The target is the tRNA-specific adenosine deaminase of Candidatus Westeberhardia cardiocondylae.

Target sequence: MKMNILCSDEFWMYRAIRLAYYAEYEGEVPVGSIITLNNEVIGEGWNCSIKNSDPSSHAEIVSLRQGGKYINNYRLLQTTMYVTLEPCIMCMGAIIHARVERLVFGAENSKKNGVVKILLSLSNILEINHNINITSGVLEKLCSLQLKNFFRQIRCKIKTIFYW

Starting nanobody, numbered sequentially along the chain: QVQLVESGGGLVQAGGSLRLSCTASGRTSSIDDYAWFRQAPGKEREFLATVHVTRDITYYMDSVKGRFTISRDKGKNTVYLQMDSLKPEDTAVYYCTAHLFGRPPREYWGQGTQVTVSS

The predicted pose of the binder on its target:
């Protein structure tokens, strides 16, 4: 694809949704993430915590590692991350540490207080030296439906095993 | 390094069917999935469906689920989009894509094929 075509947040979020299906197929919570720089994808990932026996193998972390290797720098300046689900606190820390400029997410992380909101309220106390631009709700209904369908399937499997 | 050529577009009446084809050439052994997108006039490109090459599994967006079917000919590097029960809202340029997971990730796009659904 030539880089002279304007790409919307929705365009990139569709790509993250596509990656989340890899996680779903493997029985992982379906979360996908991409990182862009200058309208080019430099990192992508999907949730693989169960497969890798690694509590930190979230989509965001996998994509950060790939992006860092691509540009040969752990600081991912001027990048945007698109992720289908609001990052957890672990991933927010990694995103901030990587100096990602902009975070775009689809679905909010359940009924719990949003991690993004919590971090903004604590930023002065925690002496965070990086401001990140946040956009939420991009393709929110599609991202949420993907998660709901997965958990519906898991509940059916658990119920079957439990009552068998 | 991967070229994609779509074919099969055209004019069809509402309620009709059309089958799009996409043939990949070049370094095709590294392709991880194929997907179809479309772009209607004045709208953003919209993801429709994907098929994972190794696992041969498919996913569909709700807007086309039940009406569109993605499939492959595993031996010919060709992916298809069977479109049934077409509506005027399906009028768009349809694009085939191939995604290679790697460092860096690569996504290749065809030039697109026009589908026009008349009422």
């Amino acid at each position: 694809m030539k880089m002279n075509i304007l790409c919307s947040d929705e365009f990139w979020m569709y790509r993250a949704i596509r990656l989340a299906y890899y996680a779903e197929y493997e029985g992982e919570v379906p979360v996908g993430s991409i990182i862009t720089l200058n309208n080019e994808v430099i990192g992508e990932g999907w949730n693989c915590s169960i497969k890798n026996s690694d509590p930190s193998s979230h989509a965001e972390i996998v994509s950060l590692r790939q992006g860092g290797k691509y540009i040969n720098n752990y600081r991912l300046l001027q990048t945007t991350m698109y992720v289908t689900l609001e990052p957890c606190i672990m991933c927010m820390g990694a995103i901030i540490h990587a100096r990602v400029e902009r975070l775009v997410f689809g679905a909010e992380n359940s009924k719990k207080n949003g991690v993004v909101k919590i971090l903004l309220s604590l930023s002065n106390i925690l002496e965070i030296n990086h401001n990140i631009n946040i956009t939420s709700g991009v393709l929110e209904k599609l991202c949420s439906l993907q998660l709901k369908n997965f958990f519906r399937q898991i509940r059916c499997k658990i119920k079957t095993i439990f009552y068998w | 390094q991967v070229q994609l050529v779509e074919s099969g577009g055209g004019l069809v009446q509402a309620g009709g069917s059309l089958r799009l084809s996409c043939t990949a050439s070049g370094r095709t052994s590294s392709i991880d999935d194929y997907a179809w997108f479309r772009q209607a006039p004045g709208k953003e490109r919209e993801f429709l469906a994907t098929v994972h090459v190794t696992r041969d599994i498919t996913y569909y967006m709700d807007s086309v689920k039940g009406r569109f079917t993605i499939s492959r000919d595993k031996g010919k590097n060709t992916v298809y989009l069977q479109m049934d029960s077409l509506k005027p809202e399906d009028t768009a340029v349809y694009y085939c894509t191939a995604h290679l997971f790697g460092r860096p990730p690569r996504e290749y796009w065809g030039q697109g094929t026009q589908v026009t659904v008349s009422s």

All structures and outcomes here come from computational prediction, and none has been measured in an assay.

## Design 1: F101S/E107F

The CDR3 edits F101S/E107F are predicted to impair binding severely. In the starting design, the current lead, Glu107 forms salt bridges with Arg15 and Arg18 on a target helix, while Phe101 has no steady contact. The variant cannot be placed reliably on the target. Losing the charge that pairs with those arginines is a plausible cause, although the edits are not tested separately.

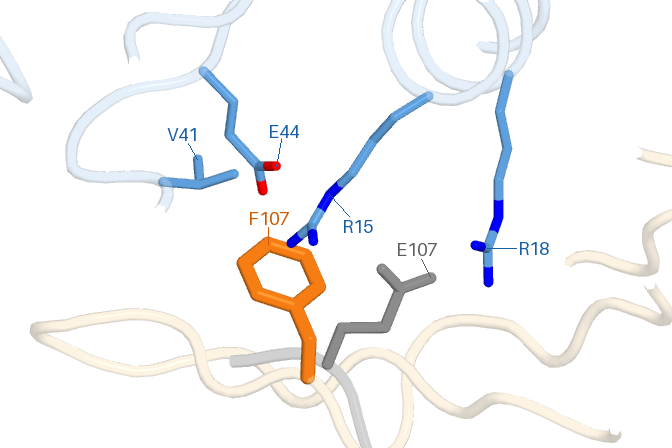
E107F is overlaid on the earlier pose near target Arg15, Arg18, Val41 and Glu44, with the old side chain gray, the new one orange and target residues blue. Each close-up shows one of several predicted models, with close polar atoms joined by dashes; the text goes by what most predictions agree on, which may be fewer bonds.

## Design 2: R55W/R103W

With R55W/R103W, predicted affinity falls sharply. Neither Arg55 in CDR2 nor Arg103 in CDR3 touches the target consistently in the current lead, yet two bulky tryptophans in their place leave the pose uncertain. The contacts do not explain the loss.

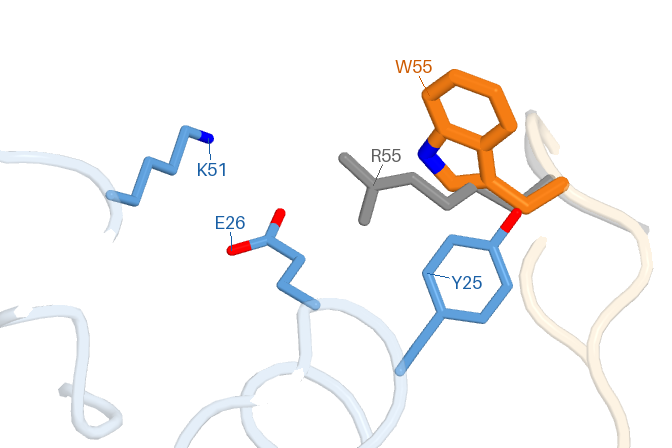
R55W is overlaid on the earlier pose near target Tyr25, Glu26 and Lys51.

## Design 3: Y59G

Y59G ranks lower than the current lead. Tyr59 in CDR2 has no steady target contact, but no dependable pose emerges without it. Glycine removes the side chain and loosens the backbone, so the aromatic ring may help support the binding surface.

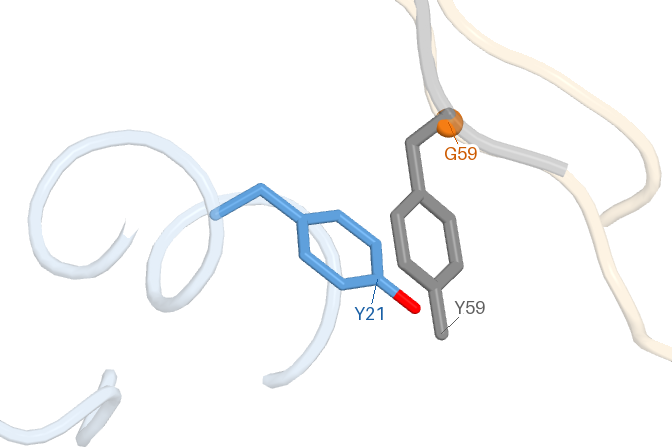
Y59G is overlaid on the earlier pose near target Tyr21.

## Design 4: A35M/F101Y

The pair A35M/F101Y is expected to reduce affinity. Ala35 in CDR1 only grazes target Arg18, and Phe101 has no stable partner. The variant's placement is uncertain, so crowding by the longer methionine is only a guess, and the tyrosine's added hydroxyl could also be responsible.

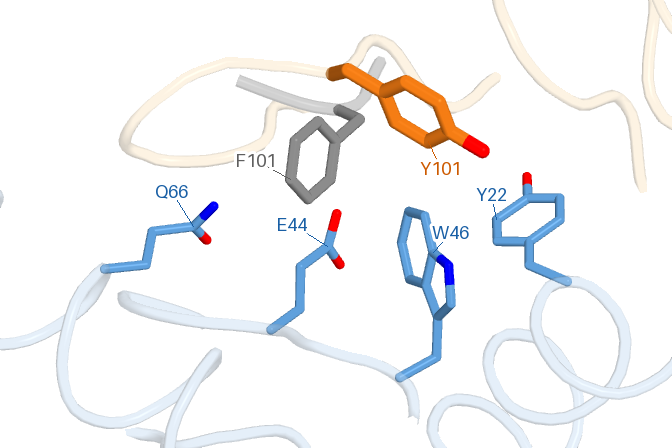
F101Y is overlaid on the earlier pose near target Tyr22, Glu44, Trp46 and Gln66.

## Design 5: D33N/H99D

Predicted binding is reduced by D33N/H99D, which moves a negative charge from CDR1 to CDR3. Asn33 still lies against target Arg18 but lacks the salt bridge of Asp33. Asp99 keeps the histidine's contact with Arg18, forms its own salt bridge there and hydrogen-bonds to target Tyr14.

The binder's Arg45 also gains a backbone hydrogen bond with target Ser8, while its Thr97 loses a hydrogen bond to Arg18. The new bonds apparently do not make up for what is lost, suggesting that the position of a charge matters.

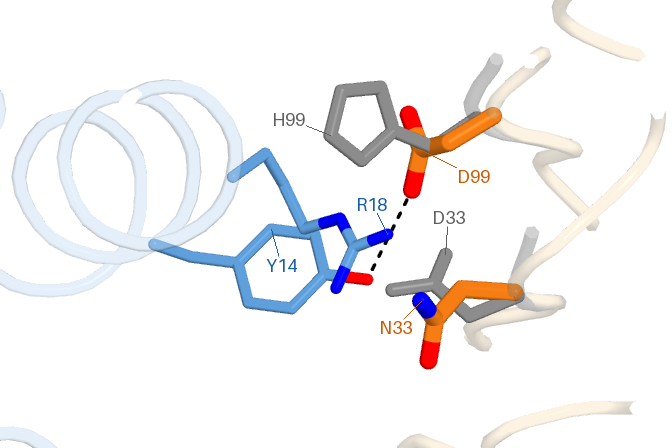
H99D and D33N are shown near target Tyr14 and Arg18, with the old binder overlaid on the new pose.

## Design 6: Y59W/F101L

Y59W/F101L is predicted to improve binding. The pose shifts, and two positions that lacked steady contacts now engage the target. Trp59 rests against Tyr21 on the helix, and Leu101 nestles against Tyr22 and the strand residue Trp46. Hydrophobic side chains suit these aromatic surfaces, though neither edit can be credited alone. Both are carried forward in the current lead.

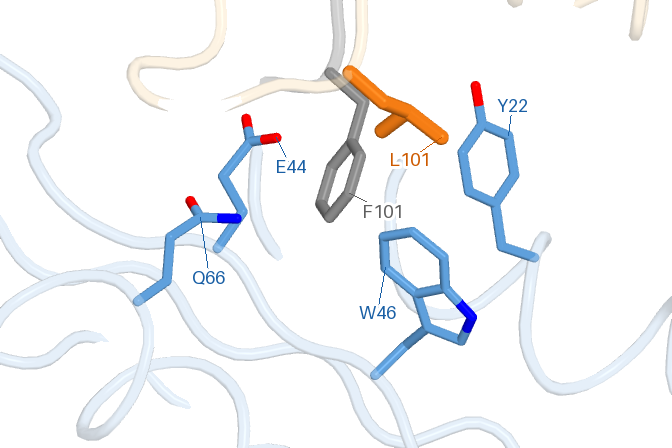
F101L is shown with target Tyr22, Glu44, Trp46 and Gln66.

## Design 7: D33T

Predicted affinity falls with D33T. In the shifted pose of the current lead, Asp33 forms a salt bridge with target Arg18 and both touches and hydrogen-bonds to target Tyr22. Neutral Thr33 only brushes Tyr14, Arg18 and Tyr21, and the binder adopts a different pose. The carboxylate probably helps fix its orientation.

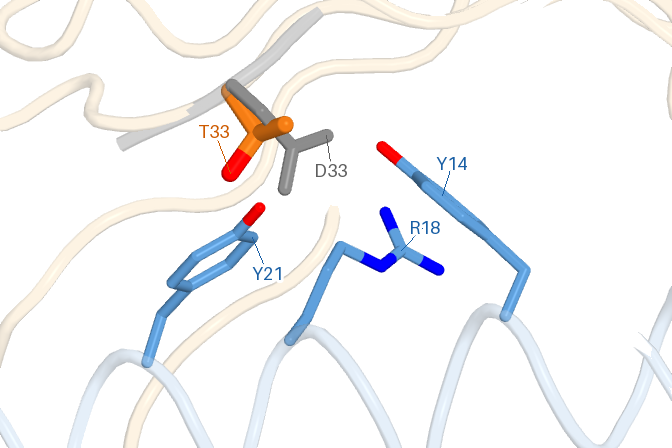
D33T is shown near target Tyr14, Arg18 and Tyr21, with the old binder overlaid on the new pose.

## Design 8: D33E

D33E leaves predicted binding essentially unchanged. Glutamate is longer than aspartate but keeps the charge, and it preserves the interactions with target Arg18 and Tyr22. Elsewhere, the binder's Asp32 gains a hydrogen bond to Tyr22, while Thr97 loses its bond to Arg18 and the Gly102 backbone loses one to target Gln66. Either acid seems to serve, and the current lead keeps Asp33.

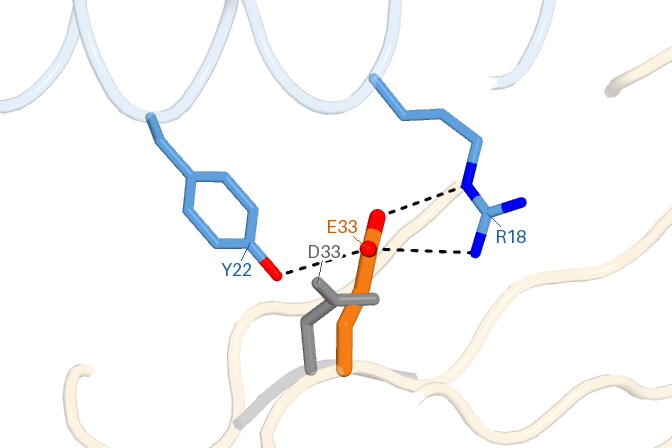
D33E is shown with target Arg18 and Tyr22.

## Design 9: D33L

D33L ranks far lower than the current lead. Leucine resembles aspartate in shape, but its side chain can form neither the salt bridge with target Arg18 nor the hydrogen bond to Tyr22, and the model finds no reliable pose. Together with the threonine and glutamate results, this points to a need for negative charge at position 33.

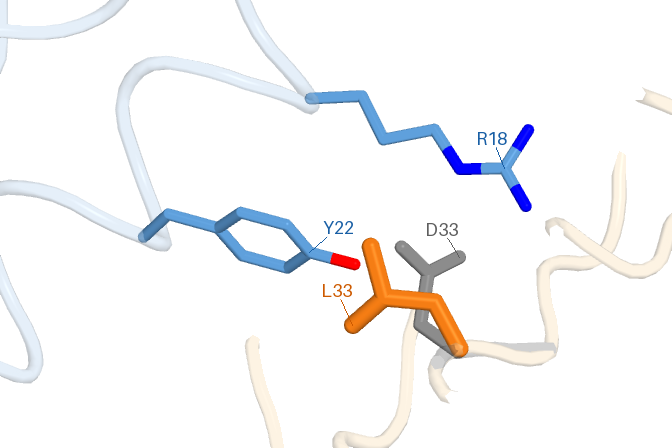
D33L is overlaid on the earlier pose near target Arg18 and Tyr22.

## Design 10: I57V/E107Q

I57V/E107Q is expected to reduce affinity greatly. In the current lead, Ile57 in CDR2 leans on target Tyr25, and Glu107 pairs with target Arg15 and Arg18. The edits shorten the first side chain and neutralize the second, leaving the binder without a well-defined placement. As in design 1, the lost salt bridges are a likely cause, but this pair alone cannot establish that.

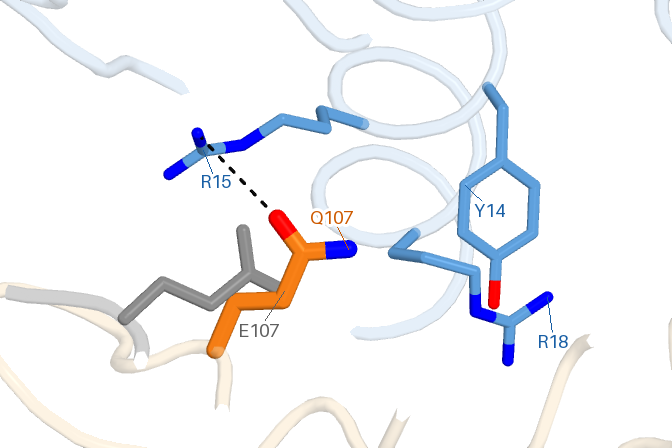
E107Q is shown with target Tyr14, Arg15 and Arg18.

## Design 11: T50M

Predicted affinity rises with T50M. Thr50 in CDR2 scarcely reaches target Arg18, whereas Met50 fits against Arg18, Tyr21 and Tyr22. Its long, flexible, nonpolar side chain probably fills space beside the tyrosine rings and the arginine's hydrocarbon stem. Met50 joins the current lead.

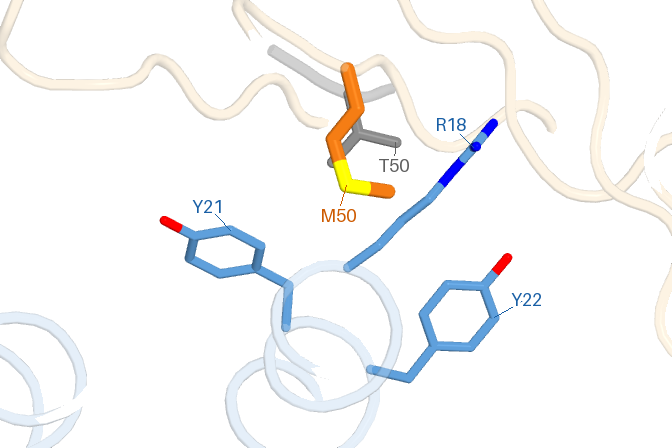
T50M is shown with target Arg18, Tyr21 and Tyr22.

## Design 12: I57V

On its own, I57V is predicted to improve binding. Valine is one carbon smaller and touches target Tyr25 just as isoleucine does, so the contacts do not account for the gain. The result suggests that E107Q caused the drop in design 10, although that design also lacked Met50. The current lead takes on Val57.

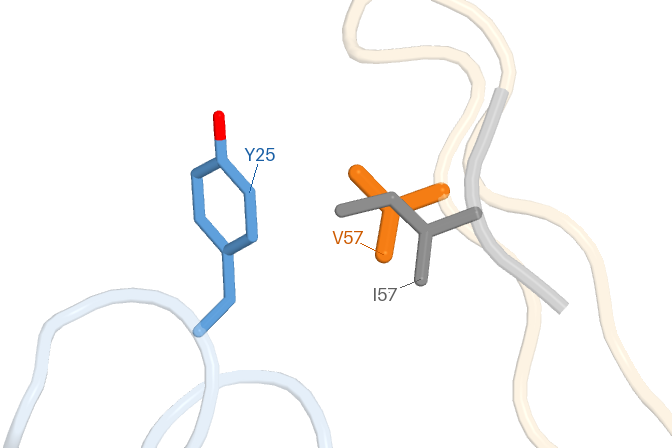
I57V is shown beside target Tyr25.

## Design 13: R55Y/P104G

R55Y/P104G ranks far lower. In the current lead, Arg55 lies along target Tyr25 and forms a salt bridge with Glu26, while Pro104 in CDR3 rests on Tyr70 in another target helix. The variant has no trustworthy pose. Tyrosine removes the positive charge, and glycine gives up proline's ring and rigidity. Either could matter, though charge pairing would not readily explain design 2, whose parent lacked this salt bridge.

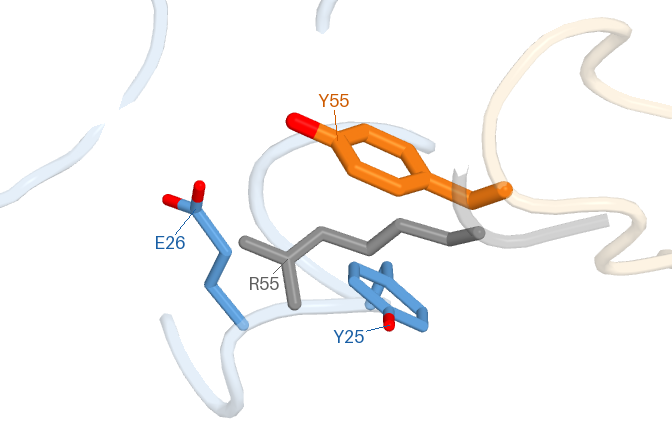
R55Y is overlaid on the earlier pose near target Tyr25 and Glu26.

## Design 14: A98Y/G102N

The CDR3 edits A98Y/G102N are predicted to impair binding greatly. Ala98 lightly touches target Arg18, and the Gly102 backbone hydrogen-bonds to target Gln66. The variant binds in a different modelled pose, with Tyr98 finding no steady partner and Asn102 meeting target Tyr25 instead. Larger side chains may disturb the loop's shape at either position.

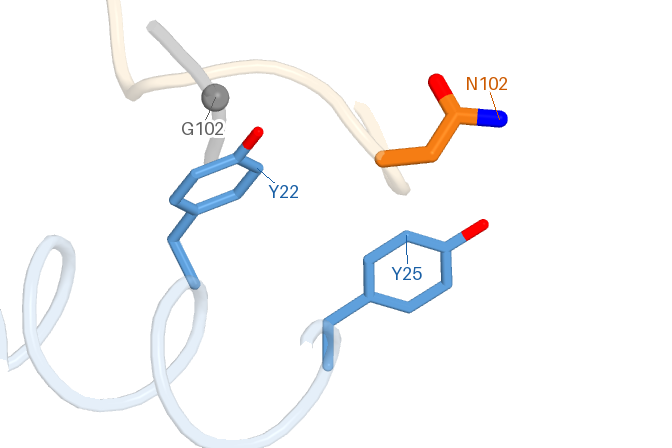
G102N is shown near target Tyr22 and Tyr25, with the old binder overlaid on the new pose.

## Design 15: W59Y/R103N

W59Y/R103N is expected to enhance affinity. Trp59 contacts target Tyr21 and Tyr25, while the restored Tyr59 contacts Tyr21 and Glu24. Arg103 sits against target Lys69, putting two positive charges close together, whereas neutral Asn103 settles against Tyr70. The binder's Ala35 also gains contact with target Arg18. Relief of charge repulsion is a plausible contributor, but the edits are not separated. Both are kept.

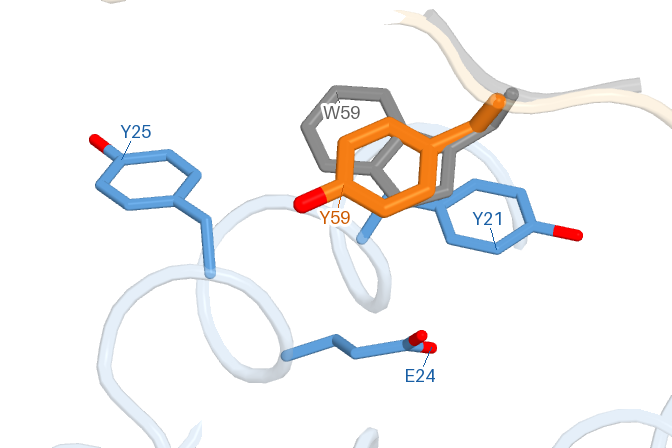
W59Y is shown with target Tyr21, Glu24 and Tyr25.

## What the predictions favor

Design 15 is the best overall, ranking far above the start with a confidently predicted interface. Its net edits are T50M/I57V/F101L/R103N.

Final sequence: QVQLVESGGGLVQAGGSLRLSCTASGRTSSIDDYAWFRQAPGKEREFLAMVHVTRDVTYYMDSVKGRFTISRDKGKNTVYLQMDSLKPEDTAVYYCTAHLLGNPPREYWGQGTQVTVSS

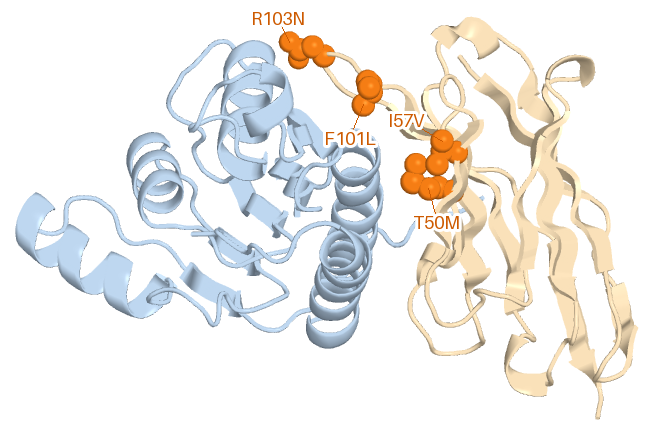
The final complex is shown with the target pale blue, the binder pale orange and the side chains that differ from the start as orange spheres.

The predictions favor acidic side chains facing the target's helical arginines: aspartate or glutamate at binder position 33 for Arg18, and Glu107 for both Arg15 and Arg18. Around these charges, they favor hydrophobic contact with the target's aromatic residues. Met50 covers Tyr21 and Tyr22, Leu101 meets Tyr22 and Trp46, and an aromatic residue at 59 lies against Tyr21. Valine is preferred to isoleucine at 57. The binder's framework residues Phe47 and Trp109 extend this surface to target Tyr14 and Phe11.

At the edges, the favored design pairs Arg55 with target Glu26 and keeps Gly102, neutral Asn103 and Pro104 near target Gln66 and Tyr70. The predictions argue against neutralizing position 33 or 107 and against glycine at 59. On the weaker evidence of paired edits, they also discourage aromatics at 55, bulk at 35, 98 or 102, glycine at 104 and a positive charge beside target Lys69.